Designing a nanobody against the acetoacetate metabolism regulator

The target is the acetoacetate metabolism regulator, a two-component response regulator from Gammaproteobacteria.

Target sequence: MMDICKDTAKIALSQASVLISGESGTGKELIARAIHYNSRRAKGPFIKVNCAALPESLLESELFGHEKGAFTGAQTLRQGLFERANEGTLLLDEIGEMPLVLQAKLLRILQEREFERIGGHQTIKVDIRIIAATNRDLQAW

Starting nanobody, numbered sequentially along the chain: QVQLVESGGGLVQAGGSLRLSCAASGFTIEEYIMYWYRQAPGKEREWVAAIIDFDDYTEYADSVKGRFTISRDNAKNTVYLQMNSLKPEDTAVYYCYVTLDDVYWGQGTQVTVSA

The predicted pose of the binder on its target:
């Protein structure tokens, strides 16, 4: 698909967030990797997380990390994937399955490029490119 | 090179027990959330258990809560799944999983629970 490869190159040079839509098995991860490795962030991390594969509490902990004492059993500070993807690319696969409360936190990262760990008050600034993928036909713009 | 190798699967009668192991190499498991998933014949892969921080902070799918226990031995870089009171519905390939700079799955180990 020449048009897909050409469009991928244009997107890869951009810093904008990207939404990839299509049925399962349509190569969405392959496109996301092509965007990353043809971008200015090619030397940075490329991290994938499947929003449908994890319960909400685990997804929140993976993405945002937590401060020591954030919940019962949180004995250490843990960095989340948003921190670990800094200066790189984070692929959020099956983003339509992300719970609404986490979607609100994601919007803050997209708008302000900052977040807090679970149980924390320290603002963390990040420079990450977010690629979202879904097999749903999203009507919202 | 990141690698996850599951072992300990087998055939067991209902009500029995098995202990699965996931030996990790190429990274230190202590720094990450470690997961067990399973895939029954004809079904999608589903989450089973996670160990988030230390052995005393764990989460389980409702279907296995009270019967399965996830743990880890950081010195051996190994995650375990103790499965007690096994049911035929627990028959599946069990996978170890972690997210680092990419997602990594083990090859899986077959667990078969006979009636």
């Amino acid at each position: 698909m020449m048009d897909i490869c050409k469009d991928t190159a244009k997107i890869a040079l951009s810093q904008a967030s990207v939404l990839i839509s299509g049925e399962s098995g349509t190569g969405k991860e392959l496109i996301a990797r092509a965007i990353h490795y043809n971008s200015r962030r090619a030397k940075g991390p490329f991290i994938k997380v499947n929003c449908a594969a994890l319960p909400e509490s685990l997804l929140e902990s993976e993405l945002f990390g937590h401060e020591k004492g954030a919940f019962t059993g949180a004995q250490t500070l843990r960095q989340g994937l948003f921190e670990r993807a800094n200066e790189g690319t984070l692929l959020l696969d099956e983003i339509g399955e992300m719970p609404l409360v986490l979607q609100a936190k994601l919007l803050r990262i997209l708008q302000e490029r900052e977040f807090e760990r679970i149980g924390g008050h320290q603002t963390i600034k990040v420079d990450i490119r977010i690629i979202a993928a879904t097999n749903r036909d999203l009507q919202a713009w | 090179q990141v690698q996850l190798v599951e072992s300990g699967g087998g055939l067991v009668q209902a009500g029995g027990s098995l202990r699965l192991s996931c030996a990790a190499s190429g990274f230190t498991i202590e720094e990450y959330i470690m997961y067990w998933y399973r895939q029954a014949p004809g079904k999608e892969r589903e989450w089973v258990a996670a160990i988030i921080d230390f052995d005393d902070y764990t989460e389980y799918a409702d279907s296995v809560k009270g019967r399965f226990t996830i743990s880890r031995d950081n010195a051996k870089n190994t995650v375990y799944l103790q499965m007690n009171s096994l049911k035929p519905e627990d028959t599946a390939v069990y996978y170890c999983y972690v997210t680092l700079d990419d997602v990594y799955w083990g090859q899986g180990t077959q667990v078969t629970v006979s009636a």

All structures and outcomes here are computed predictions, and none has been tested in the laboratory.

1. Q: What does T99I, in CDR3, do to the starting design?
A: It is predicted to boost binding. Threonine rests against target L81, and isoleucine keeps that contact while also reaching target E62. Backbone hydrogen bonds from binder E31 and I52 to target R78 disappear, as does a close approach between the positive charges of binder R72 and target R78. The larger nonpolar side chain probably fills the space better. This variant becomes the running best.

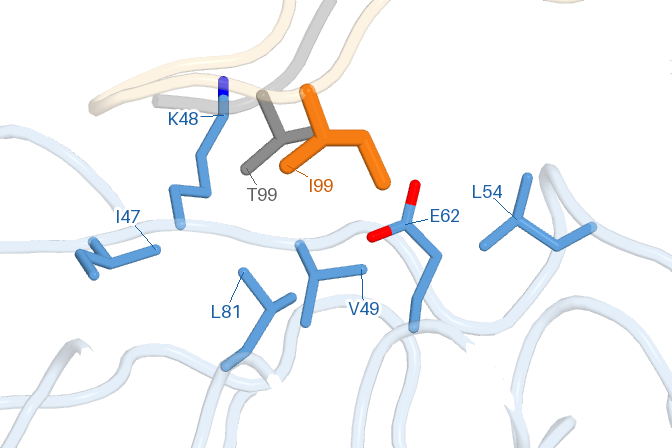
T99I among target K48, V49, L54, E62 and L81, with the old side chain gray, the new one orange and target residues blue. Here and below, any dashes link polar atoms that lie close in one sampled model; the text counts only contacts that most of the models share.

2. Q: How does the running best respond to D101I in CDR3?
A: The predicted effect is strongly negative. Aspartate only grazes target F46, I47 and K48, yet with isoleucine the binder cannot be placed reliably. Such light contacts do not explain so large a loss.

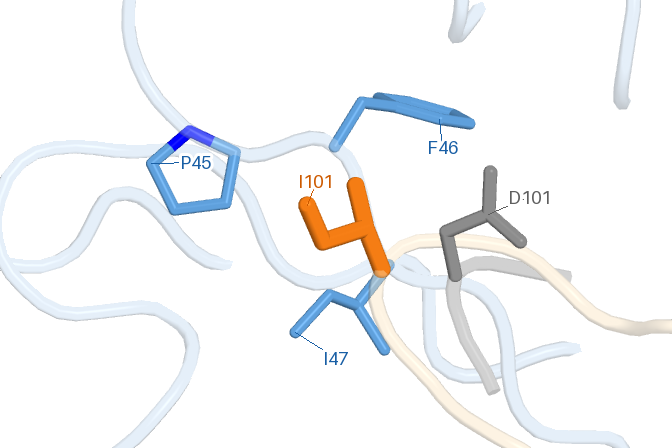
D101I beside target P45, F46 and I47.

3. Q: What about L100I, next door in CDR3?
A: It is predicted to be neutral. Leucine brushes target I47, and isoleucine adds only faint contact with target L81 and R84. Binder I99 trades target E62 for V49, and binder V103 settles against target K48. These shifts bring no clear gain, and the edit is not kept.

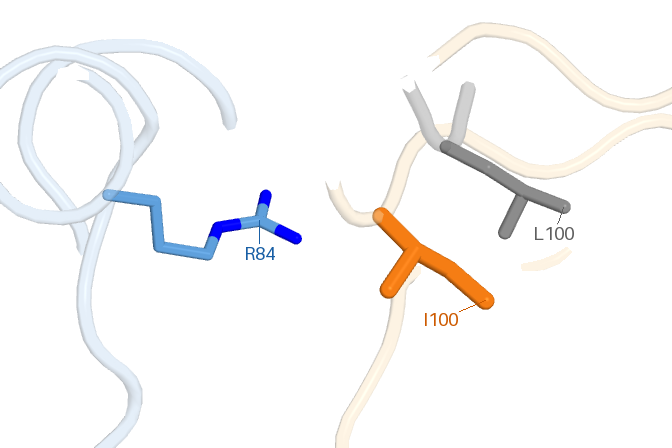
L100I near target R84.

4. Q: What follows from Y57T in CDR2?
A: The variant is expected to be a weaker binder. Tyrosine lies against the aromatic target F71, whereas threonine finds no lasting partner, probably because it is too short.

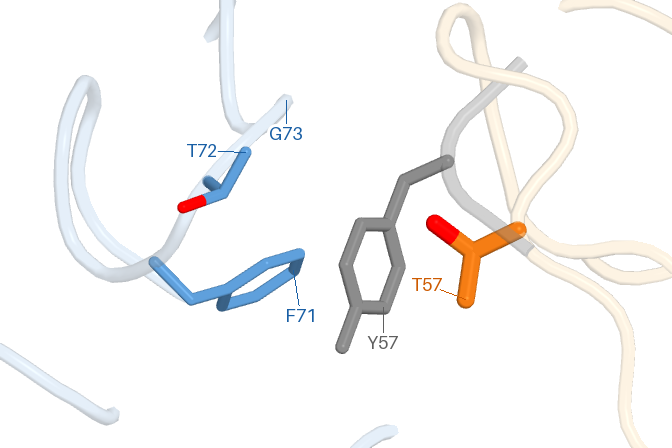
Y57T with target F71, T72 and G73.

5. Q: How does I99Y, in CDR3, fare?
A: It is predicted to diminish binding sharply. Isoleucine fits against target E62 and L81, but tyrosine leaves no dependable model of the complex. A site that suits a branched aliphatic group may lack room for a long, rigid aromatic one.

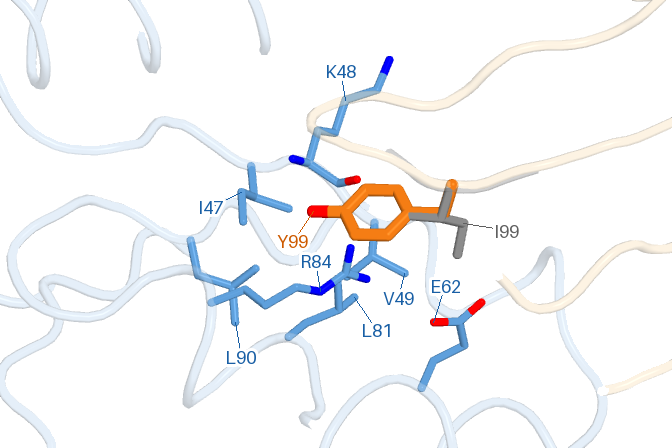
I99Y, laid onto the earlier design's pose, among target V49, E62, L81, R84 and L90.

6. Q: What does I52F/D53Q/D55N/D101V, spanning CDR2 and CDR3, do?
A: It is predicted to be highly deleterious. Beforehand, binder I52 touches target L58, binder D53 touches target H66, binder D55 hydrogen-bonds to target Q75, and binder D101 skims the target strand from F46 to K48. Afterward, the binding position is uncertain. Three negative charges vanish together, but no single edit can be blamed.

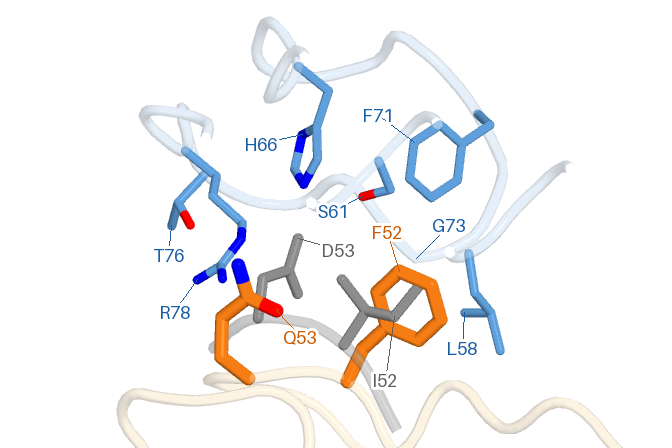
D53Q and I52F near target L58, S61, H66, F71 and R78.

7. Q: What is the effect of Y35T in CDR1?
A: The variant is expected to be a much weaker binder. Tyrosine contacts target L54, L58 and E62 and hydrogen-bonds to that glutamate. With threonine, no convincing complex emerges. It too has a hydroxyl, but presumably cannot reach the glutamate or cover the leucines.

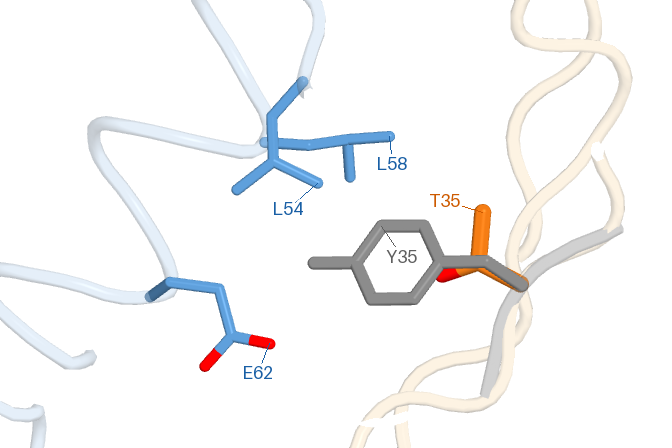
Y35T, laid onto the earlier design's pose, with target L54, L58 and E62.

8. Q: What does I52F/D55G/L100I/V103E, spanning CDR2 and CDR3, do?
A: It is predicted to be beneficial. Binder F52 keeps isoleucine's contact with target L58 and extends to target S61 and F71, while binder G55 gives up the hydrogen bond to target Q75. Binder positions 100 and 103 touch the target only lightly, before and after. Binder D53 gains a salt bridge to target R78, and binder D101 forms a backbone-to-backbone hydrogen bond with target K48. The ring's wider reach plausibly helps, though its share is not isolated. All four edits enter the running best.

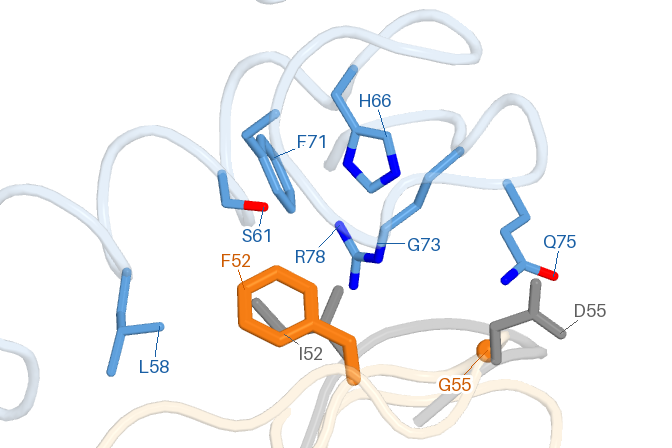
I52F and D55G with target L58, S61, F71, G73, Q75 and R78.

9. Q: How does F52V/I100A/D102S/E103K, in the same two loops, compare?
A: The predicted effect is strongly negative. In the running best, binder F52 spans target L58, S61 and F71, binder D102 forms salt bridges with target R33 and K48, and the other two positions make only glancing contact. The variant has no trustworthy placement. Smaller hydrophobic side chains and a more positive CDR3 beside basic target residues could both contribute.

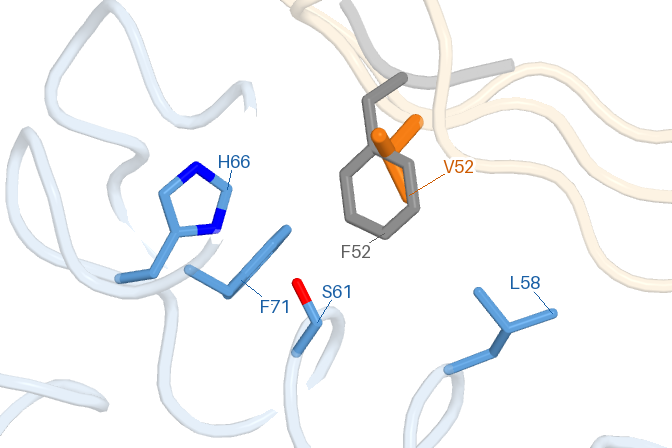
F52V near target L58, S61, H66 and F71.

10. Q: What happens with Y57E in CDR2?
A: It is predicted to diminish binding. Tyrosine lies against target F71 and T72, while glutamate holds no stable contact. Binder F52 also loses target S61 and F71, and binder D101 loses its backbone bond to target K48. A carboxylate seems a poor replacement for a ring beside this aromatic patch.

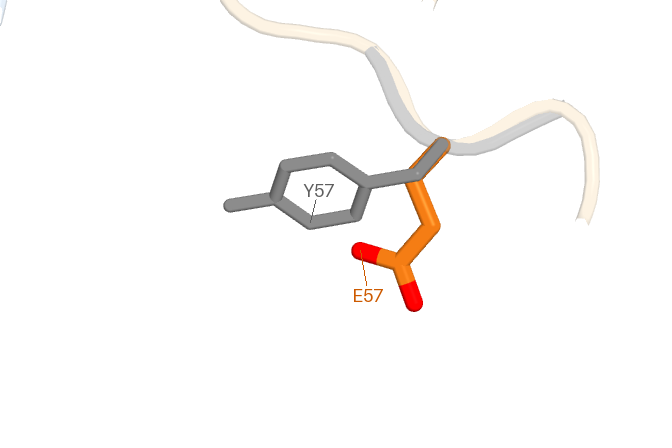
Y57E, with the old binder laid onto the new pose and no target residue near enough to draw.

11. Q: What happens with F54Q, also in CDR2?
A: The variant is expected to be a stronger binder. Phenylalanine touches target H66, A74, Q75 and T76, whereas glutamine keeps only T76, so the contacts alone do not explain the gain. A flexible polar side chain may suit this largely polar loop surface better than a bulky ring. F54Q joins the running best.

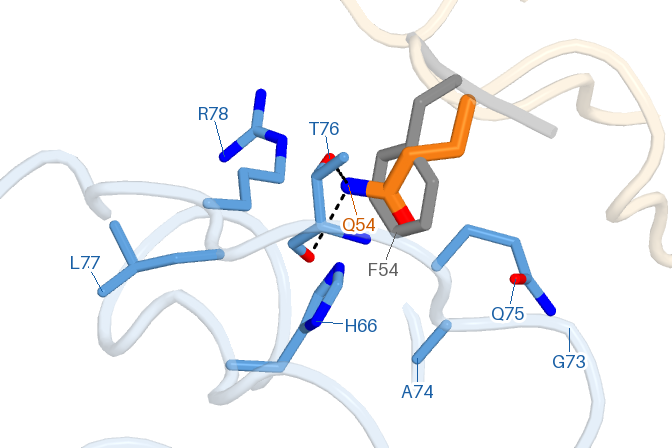
F54Q beside target H66, A74, Q75 and T76.

12. Q: How does the same exchange fare nearby, as F52Q?
A: It is predicted to be deleterious. Glutamine stays against target F71 and hydrogen-bonds to target S61, but loses the ring's contact with target L58. Binder D53 and Q54 gain hydrogen bonds to target H66 and the Q75 backbone, respectively, while binder D101 loses its bond to target K48. The new polar contacts apparently do not repay the lost hydrophobic packing and backbone pairing.

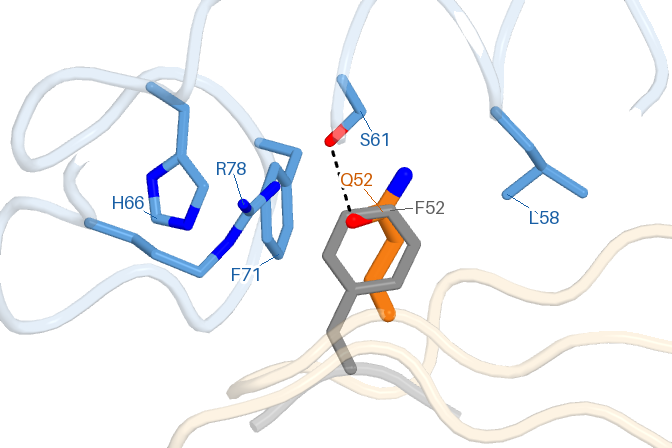
F52Q among target L58, S61, H66 and F71.

13. Q: What does Y57S do in CDR2?
A: The predicted effect is negative. Tyrosine contacts target F71 and G73. Serine keeps G73 and hydrogen-bonds to the backbone of target T72, but leaves F71, and binder E59 loses its hydrogen bond to target S57. As with threonine and glutamate, the missing aromatic contact is a likely cost.

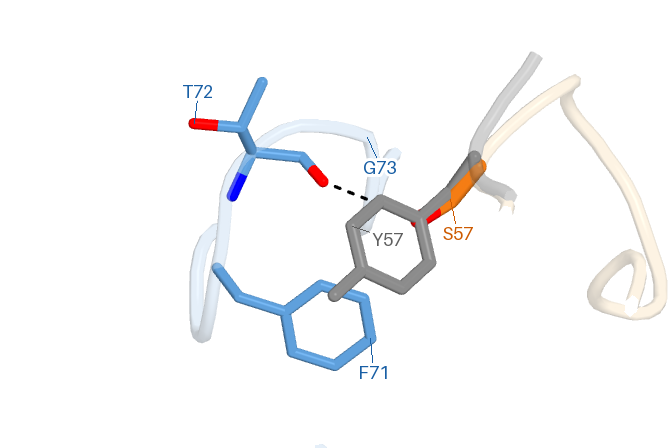
Y57S with target F71, T72 and G73.

14. Q: How does Y35M, in CDR1, compare with the running best?
A: It is expected to be a weaker binder. Methionine still covers target L54 and L58 but loses both the contact and the hydrogen bond with target E62. The loss is milder than with threonine earlier, suggesting that tyrosine's hydrophobic bulk and its reach to the glutamate both matter.

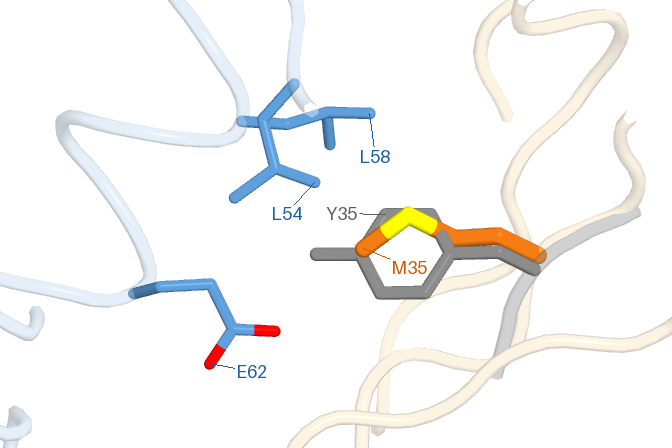
Y35M with target L54, L58 and E62.

15. Q: What comes of Y57R/Y97W/D101S/E103L, in CDR2 and CDR3?
A: It is predicted to diminish binding greatly. Binder R57 keeps target F71 but not G73, and binder W97 meets target A53 more fully than tyrosine does. Binder S101 retains the backbone bond to target K48, which binder L103 only brushes, much like the glutamate it replaces. Binder E59 loses its hydrogen bond to target S57. These modest changes neither account for the size of the drop nor single out an edit.

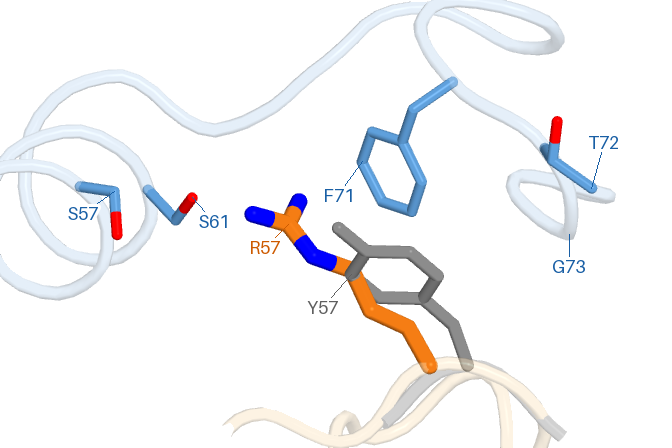
Y57R near target S57, S61, F71, T72 and G73.

16. Q: What does D102S, in CDR3, do by itself?
A: It is predicted to be deleterious. Aspartate forms salt bridges with target R33 and K48, although it also sits near the like-charged target E29. Serine makes only slight contact with all three. Binder E103 picks up a salt bridge to target K48, but this and the relief of repulsion seem too little to compensate.

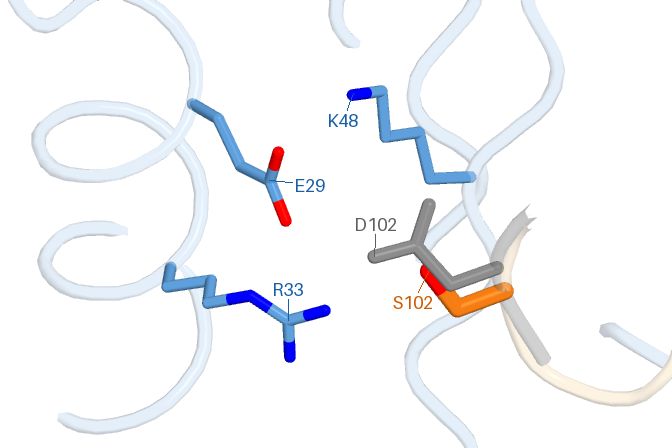
D102S among target E29, R33 and K48.

17. Q: What is the effect of D101Q in CDR3?
A: The predicted effect is negative. The backbone hydrogen bond to target K48 survives, and binder E103 gains a salt bridge to the same lysine, so the contacts leave the loss unexplained. Aspartate's charge or its influence on loop shape may matter.

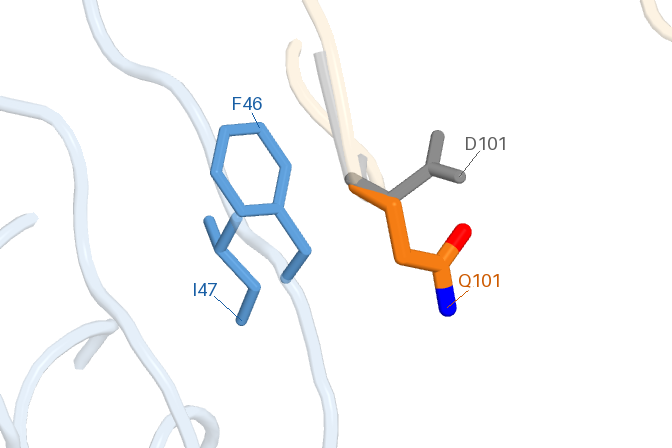
D101Q beside target F46 and I47.

The best design overall is variant 11, which carries I52F/F54Q/D55G/T99I/L100I/V103E. It is expected to be a much stronger binder than the starting nanobody, and its interface is modelled with confidence.

Final sequence: QVQLVESGGGLVQAGGSLRLSCAASGFTIEEYIMYWYRQAPGKEREWVAAIFDQGDYTEYADSVKGRFTISRDNAKNTVYLQMNSLKPEDTAVYYCYVIIDDEYWGQGTQVTVSA

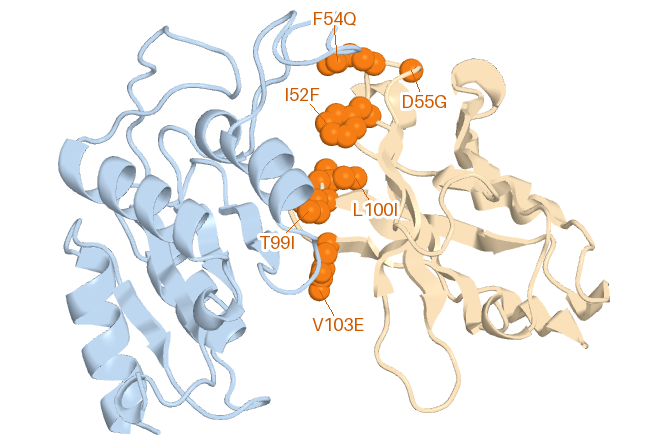
The whole final complex, with the target pale blue, the binder pale orange and side chains that differ from the start as orange spheres.

The predictions favor a binder that covers the target's hydrophobic L54, L58 and F71 with aromatic side chains. Binder position 35 does best with tyrosine, which meets both leucines and hydrogen-bonds to target E62. Phenylalanine at binder position 52 spans target L58 and F71, and tyrosine at 57 adds a second ring against F71. Binder position 99 favors a medium-sized aliphatic group, isoleucine, against target L81. The binder's framework Y37 and W47 also contact target A53, P55 and L58, though neither is varied here.

Around this core, the predictions favor polar and acidic binder residues: glutamine at 54, aspartate at 102 facing target R33 and K48, and aspartate at 101, whose backbone pairs with target K48. The best design also keeps binder D53 in a salt bridge with target R78. The changes to avoid in the binder are replacing the rings at 35, 52 or 57, even for a new hydrogen bond, putting tyrosine at 99, and removing the aspartate at 101 or 102.